# Minibinder interface review: HisH

The target was the bacterial imidazole glycerol phosphate synthase subunit HisH.

Target sequence: MFESLKKSLSEKPYLGICLGLQVLFSLSEESPKDKGLNIFPEKVERLTKKRNLKIPHMGWNQVEFKKDHFINNDIPNSSNFYFVHSFASKKLNEKNVFSQTEHGEIFNSAVLHENIIGVQFHPEKSGDPGLKFLKNFIDWKI

Starting binder sequence: QREREIEIYRDRAREVLGRDDEEGVEAVVELFAEMLDNAPDPEGTEYVLRRNDDGRWEVYTERR

This is the structural model for those sequences.
Amino acid sequence: MFESLKKSLSEKPYLGICLGLQVLFSLSEESPKDKGLNIFPEKVERLTKKRNLKIPHMGWNQVEFKKDHFINNDIPNSSNFYFVHSFASKKLNEKNVFSQTEHGEIFNSAVLHENIIGVQFHPEKSGDPGLKFLKNFIDWKI
Amino acid sequence: QREREIEIYRDRAREVLGRDDEEGVEAVVELFAEMLDNAPDPEGTEYVLRRNDDGRWEVYTERR
Repeated sequence: MFESLKKSLSEKPYLGICLGLQVLFSLSEESPKDKGLNIFPEKVERLTKKRNLKIPHMGWNQVEFKKDHFINNDIPNSSNFYFVHSFASKKLNEKNVFSQTEHGEIFNSAVLHENIIGVQFHPEKSGDPGLKFLKNFIDWKI
Repeated sequence: QREREIEIYRDRAREVLGRDDEEGVEAVVELFAEMLDNAPDPEGTEYVLRRNDDGRWEVYTERR
């Protein structure tokens, strides 16, 4: 599986969703013995439990896009997407941060490098913004 | 049921993308259907999505 993904990453759009985002990193605390694709050298880490906040982060939350890109065309900033996760990207080179979301702490809800995008949310479960996101991904030309 | 979910999604896609963009609607419905067919459980867990050289979707759900 990883060899096939590695061979094809350079020339075609990729979208990783939830754990598919985590696989792009070198390491994830959710699967510490599994090595990722090492597209990003940083780690995916467990969300910090805050008083009165639930982990896993479950439900609708706003996504703050940090860049204009074809992939977020016609999606209003602060649109709601559906989340269900206990781990997230928190430390990442700023150039690769595509969006951030707050749930007791700020985490990187979308990451981007060249033809590769990873999202922590589930666009297929996120209504109108999710539909637009998937449509933009389908239409994305490199 | 799979077919029912796809029809609900198609109807919504028409509303969101515009009824005169049937190619766009069917493209997103095709992707949604592939995701449904490859989900390991109803809550959906994880996907890696890519269009291969043949124009078909490669959908990876879980790695070991």

All structures and binding effects described here were predicted by computation, not measured in a laboratory.

## Helix 2 and the strands

The first candidate made the replacement M35F in the binder's second helix, where methionine rested against target E124. It was predicted to bind worse, so the starting design remained the baseline. The phenylalanine kept E124 and reached target I17 and L134, while binder R50 lost its packing against target Y14. The ring may have fitted this pose only at a cost elsewhere.

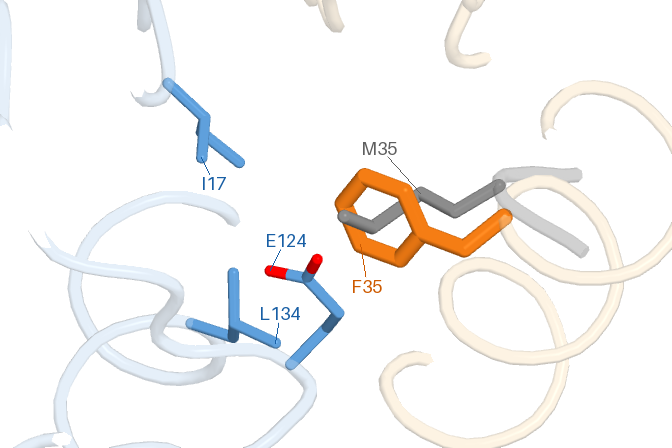
M35F beside target I17, E124 and L134, with the old side chain in gray, the new one in orange and target residues in blue. Dashes in these pictures mark polar contacts in a single prediction; the text goes by what most predictions agree on, which may be fewer bonds.

V48I altered a valine in the binder's first strand that lay against target L5 and Y14. The modelled interaction was essentially unchanged, and valine stayed. Isoleucine met the same partners, so its extra carbon apparently added nothing useful.

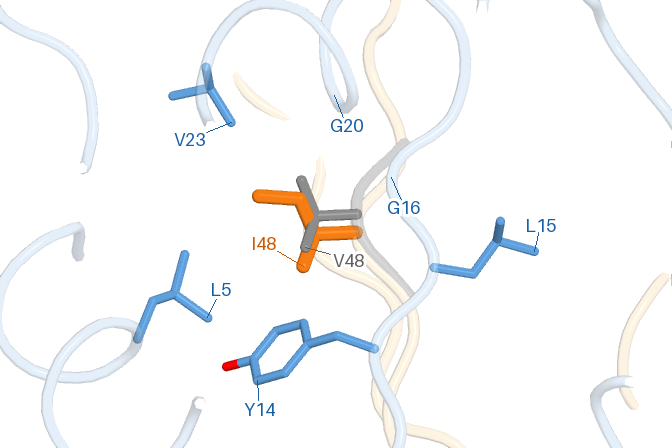
V48I with target L5, Y14 and neighbouring residues.

R63Y, in the second strand, replaced an arginine with no consistent target contact. Predicted binding stayed level, and the replacement was dropped. Tyrosine found no partner either, which probably explains the indifference.

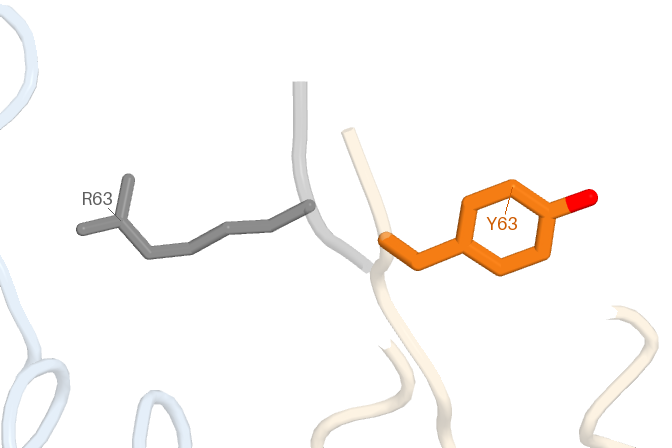
R63Y, with the old binder laid onto the new pose and no target residue near enough to draw.

The next candidate combined L17Y+F32L+Y60R+R64Y. In the baseline, binder L17 touched target K135, F32 grazed E124, Y60 lay against M1, and R64 had no regular partner. The modelled interaction got weaker, and the set was discarded.

Binder Y17 added packing and a backbone hydrogen bond at target L131, L32 settled against E124, R60 retained M1, and Y64 reached F2 and V23. However, binder Y9 lost target L131 and R50 lost its packing on Y14. The gains may have displaced more useful contacts, though no single replacement could be blamed.

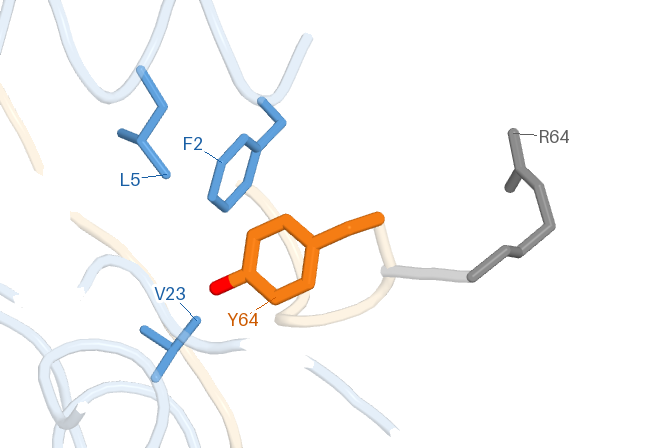
R64Y near target F2, L5 and V23, with the old binder laid onto the new pose.

D53L replaced a binder loop aspartate that formed a salt bridge with target K12. It made no clear difference to predicted binding and was not kept. Leucine only brushed the lysine, suggesting that the bridge contributed little, as is common for charge pairs open to water.

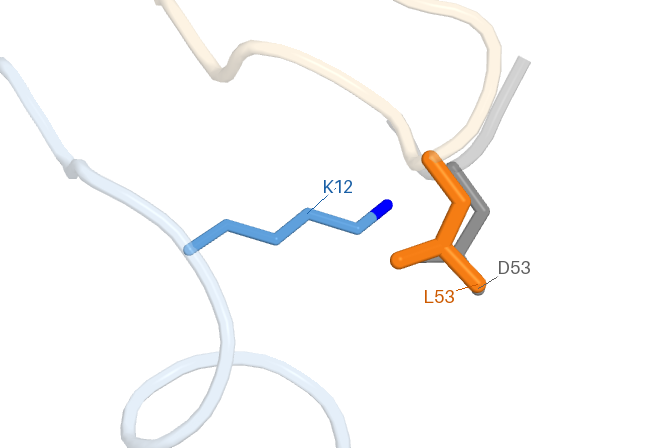
D53L beside target K12.

## Strand 1 and its surroundings

E46M changed a glutamate in the binder's first strand that leaned on target L19. This candidate was predicted to bind far better and became the baseline. Methionine held L19 and extended to target G20 and V23. That patch is nonpolar, so the likely benefit was exchanging a carboxylate, which is costly to shield from water, for a hydrophobic side chain.

The binder's helices also shifted their contacts: L31 gained target I17 and E124, A27 and V28 left I138, and V16 left D128. Binder D21 came close to the like-charged target D139.

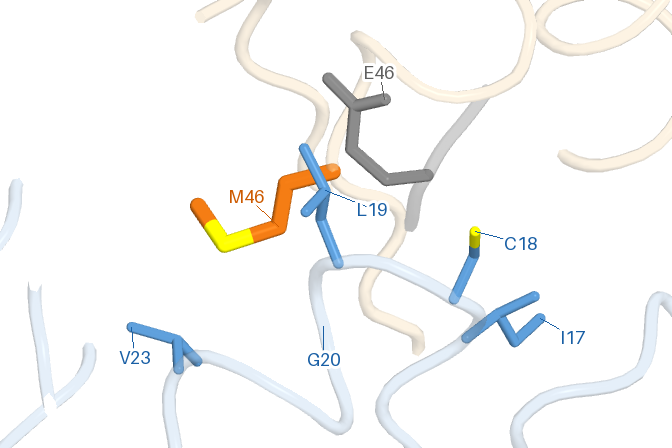
E46M with target I17, C18, L19, G20 and V23.

L17I+L31M+V48A+L49I followed. Binder L17 had touched target K135, L31 had touched I17 and E124, and V48 had touched L5 and Y14. Binder L49 had packed against target F137 and made a backbone hydrogen bond with L15. Together the replacements were predicted to weaken binding, and none was retained.

Binder I17 kept its partner, and I49 kept its contacts while adding packing against target L15. But binder A48 no longer reached target L5, M31 moved over to I138, and M35 lost H122 and K125. Thinner packing along the strand and second helix plausibly outweighed the gains, which included a salt bridge from binder D21 to target K135.

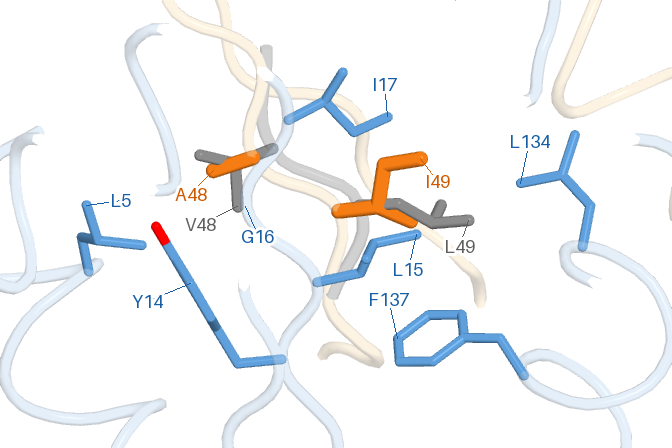
L49I and V48A among target L5, Y14, L15, I17, L134 and F137.

R50L replaced a binder arginine that hydrogen-bonded to target S4 and S8. The candidate was predicted to bind about as well as the baseline, which stood. Leucine gave up those bonds and made only glancing contact with target L5, P13 and Y14. The arginine's bonds were probably worth little more than the bonds to water they replaced.

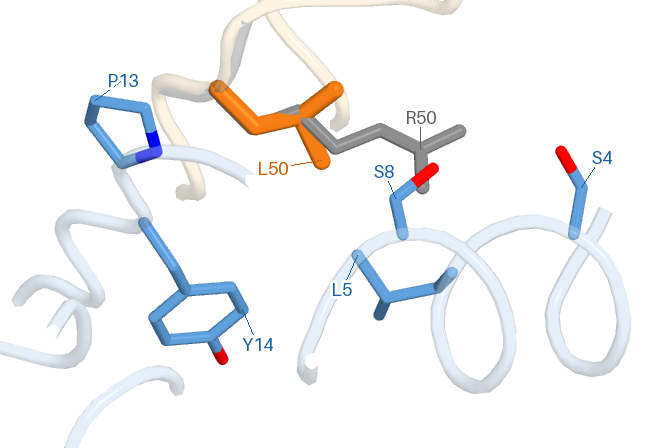
R50L near target S4, L5, S8, P13 and Y14.

## The surface around target H122 and E124

M35F was then tried on the baseline carrying M46, where binder M35 lay against target H122, E124 and K125. The modelled interaction got stronger, and F35 was carried forward. The ring kept the same partners, and binder F32 also came to rest against target E124.

The same replacement had weakened predicted binding in the starting design, which differed only at binder position 46. E46M had apparently repositioned the helix so that a broad ring could cover the target around H122 and K125, whereas earlier it had met I17 and L134.

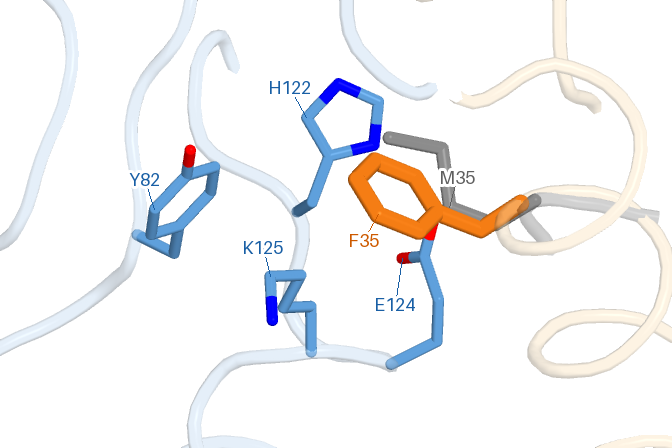
M35F against target Y82, H122, E124 and K125.

The next candidate was G44R+M46I+Y47F+Y60F. Binder G44 had skimmed target L19, M46 had covered L19, G20 and V23, and Y60 had touched L5. Binder Y47 had packed against target I17 and H122, with a backbone hydrogen bond to I17. The combination was predicted to strengthen binding and became the baseline.

Binder R44 still only skimmed target L19, I46 traded G20 for F2, F47 preserved the tyrosine's contacts, and F60 added M1. Elsewhere, binder F35 reached target Y82, R64 formed a salt bridge with D34, and E43 no longer sat near the like-charged E30. Shedding hydroxyls and extending nonpolar coverage may have helped, but the individual contributions could not be separated.

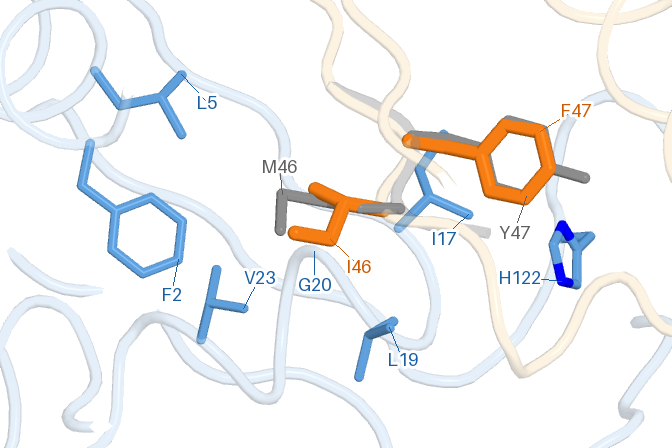
Y47F and M46I with target F2, L5, I17, L19, V23 and H122.

R50F altered the binder arginine that now hydrogen-bonded to target S8. Predicted binding held steady, and arginine stayed. The ring spread over target S4, L5, S8 and Y14, and binder D53 formed a salt bridge with target K7. As with leucine, a very different side chain did equally well, suggesting a tolerant position.

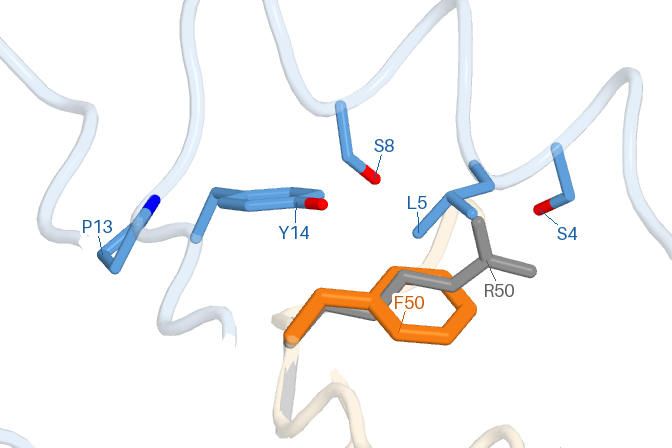
R50F beside target S4, L5, S8, P13 and Y14.

In F32Y+F35M+N52D+F60Y, the outgoing binder F32 had touched target E124, and F35 had covered Y82, H122, E124 and K125. Binder N52 had brushed target K12, while F60 had met M1 and L5. This candidate was predicted to bind worse and was set aside.

Binder Y32 only grazed target E124, M35 lost Y82, and Y60 lost M1, although D52 gained a backbone hydrogen bond with K12. Binder F47 also lost its packing on target I17, and R51 its backbone bond to P13. Reversing M35F was a plausible contributor, given its earlier effect alone, but the other replacements may have shared the cost.

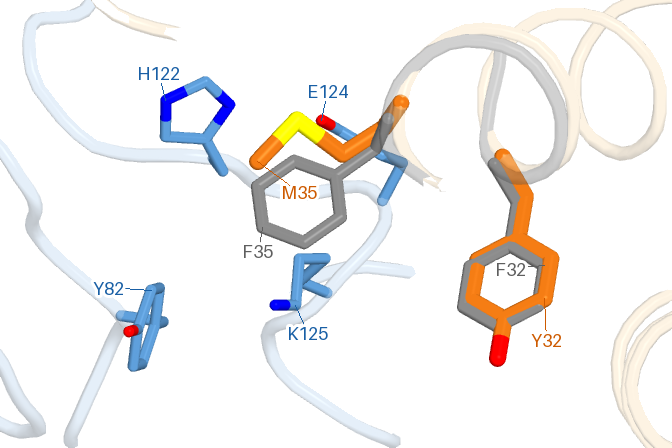
F35M and F32Y near target Y82, H122, E124 and K125.

## The helical face, loops and adjoining strand

Y9I+L17W+G24Y+V28L changed both binder helices. Binder Y9 had rested on target E124 and L131, L17 on K135, and V28 on L134, while G24 had just reached I138. The modelled interaction got much weaker, leaving the baseline in place.

Binder I9 kept only faint contact with its partners. W17 added packing and a backbone hydrogen bond at target L131, Y24 pressed against K135 and I138, and binder L28 shifted to E124 and L131. Farther away, binder F35 lost target Y82 and I46 lost V23. The added bulk may have wedged the binder out of position, though losing Y9 could also have mattered.

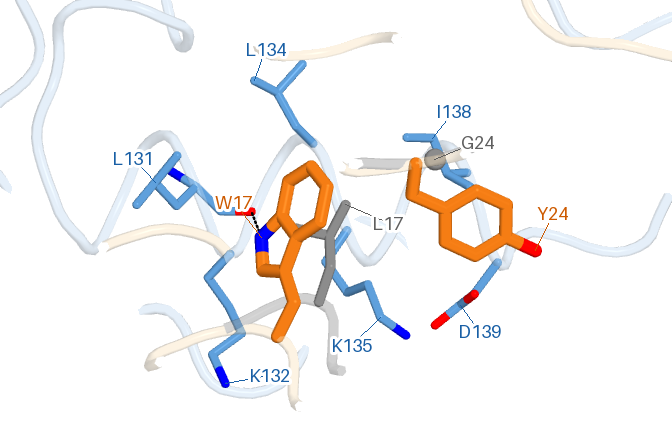
L17W and G24Y along the target helix bearing L131, K135 and I138.

D54G replaced a binder loop aspartate that had no lasting target contact. The effect on predicted binding was negligible, and it was not adopted. Glycine made no steady contact either, consistent with a position outside the interface.

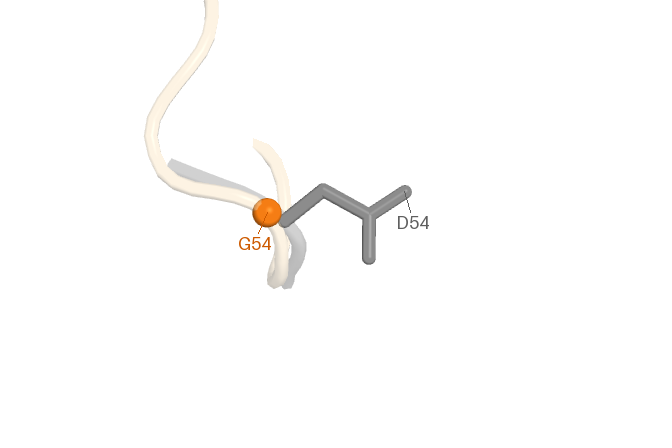
D54G, with no target residue close enough to be drawn.

F35M+T45I+F47Y+R50F came next. Binder F35 had covered target Y82, H122, E124 and K125, and T45 had lightly touched I17 and L19. Binder F47 had engaged target I17 and H122, and R50 had hydrogen-bonded to S8. The set was predicted to weaken binding and was discarded.

Binder M35 again lost target Y82, I45 and Y47 kept their predecessors' contacts, and F50 packed against L5 and S8. Since R50F alone had been neutral, the loss of the ring at 35 was a likely cause, although T45I and F47Y were never tested separately.

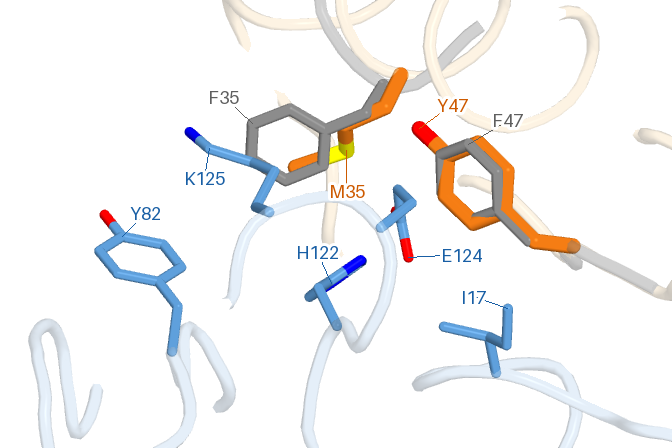
F47Y and F35M with target I17, Y82, H122, E124 and K125.

P42V changed a binder loop proline that sat against target V84. The modelled interaction was about the same, so proline stayed. Valine touched the same residue, suggesting that either small nonpolar side chain was sufficient.

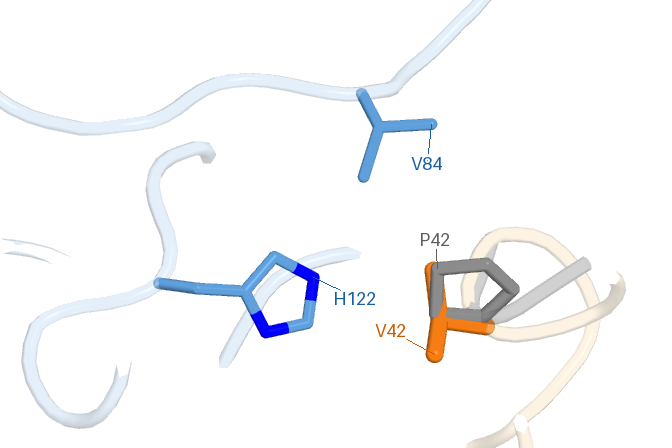
P42V near target V84 and H122.

## What the target wants from a binder

The best design was the baseline established by G44R+M46I+Y47F+Y60F. It differed from the start by M35F+G44R+E46I+Y47F+Y60F and was predicted to bind far better, with a confidently modelled interface.

Final binder sequence: QREREIEIYRDRAREVLGRDDEEGVEAVVELFAEFLDNAPDPERTIFVLRRNDDGRWEVFTERR

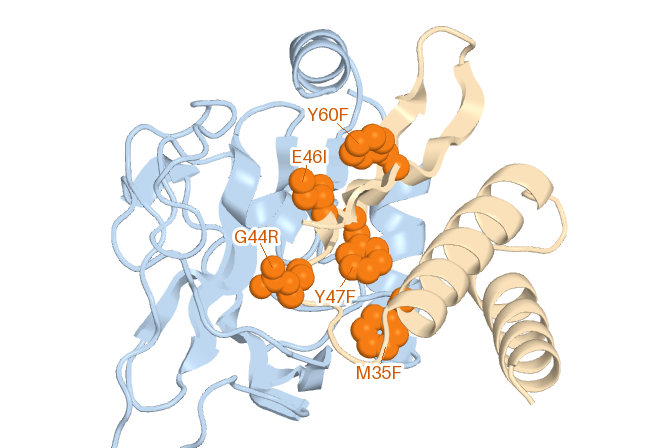
The final complex, with the target in pale blue, the binder in pale orange and side chains that differ from the start as orange spheres.

The predictions favored a binder strand paired to the target's, with backbone hydrogen bonds from binder positions 47, 49 and 51 to target I17, L15 and P13. The clearest side-chain preference was for a hydrophobic residue at binder 46, over target L19 and V23. Methionine was strongly favored over glutamate, and isoleucine served in the best combination. Once that position was nonpolar, phenylalanine was preferred to methionine at binder 35, against target H122, E124 and K125.

The best model also placed binder F47 against target I17 and H122, F60 against M1 and L5, and W57 against F137 and I138, although none was tested alone. Binder 48 accepted valine or isoleucine. Binder Y9, R12, V16 and L17 covered the target helix from D128 to K135, with R12 forming a salt bridge to D128.

The single replacements at binder 42, 50, 53, 54 and 63 left predicted binding largely unchanged. The predictions argued against glutamate at 46 and, less directly, against adding bulk at 17, 24 and 28 while shrinking Y9. Extra contacts were not enough to improve predicted binding, and a replacement's value could reverse after a change elsewhere in the binder.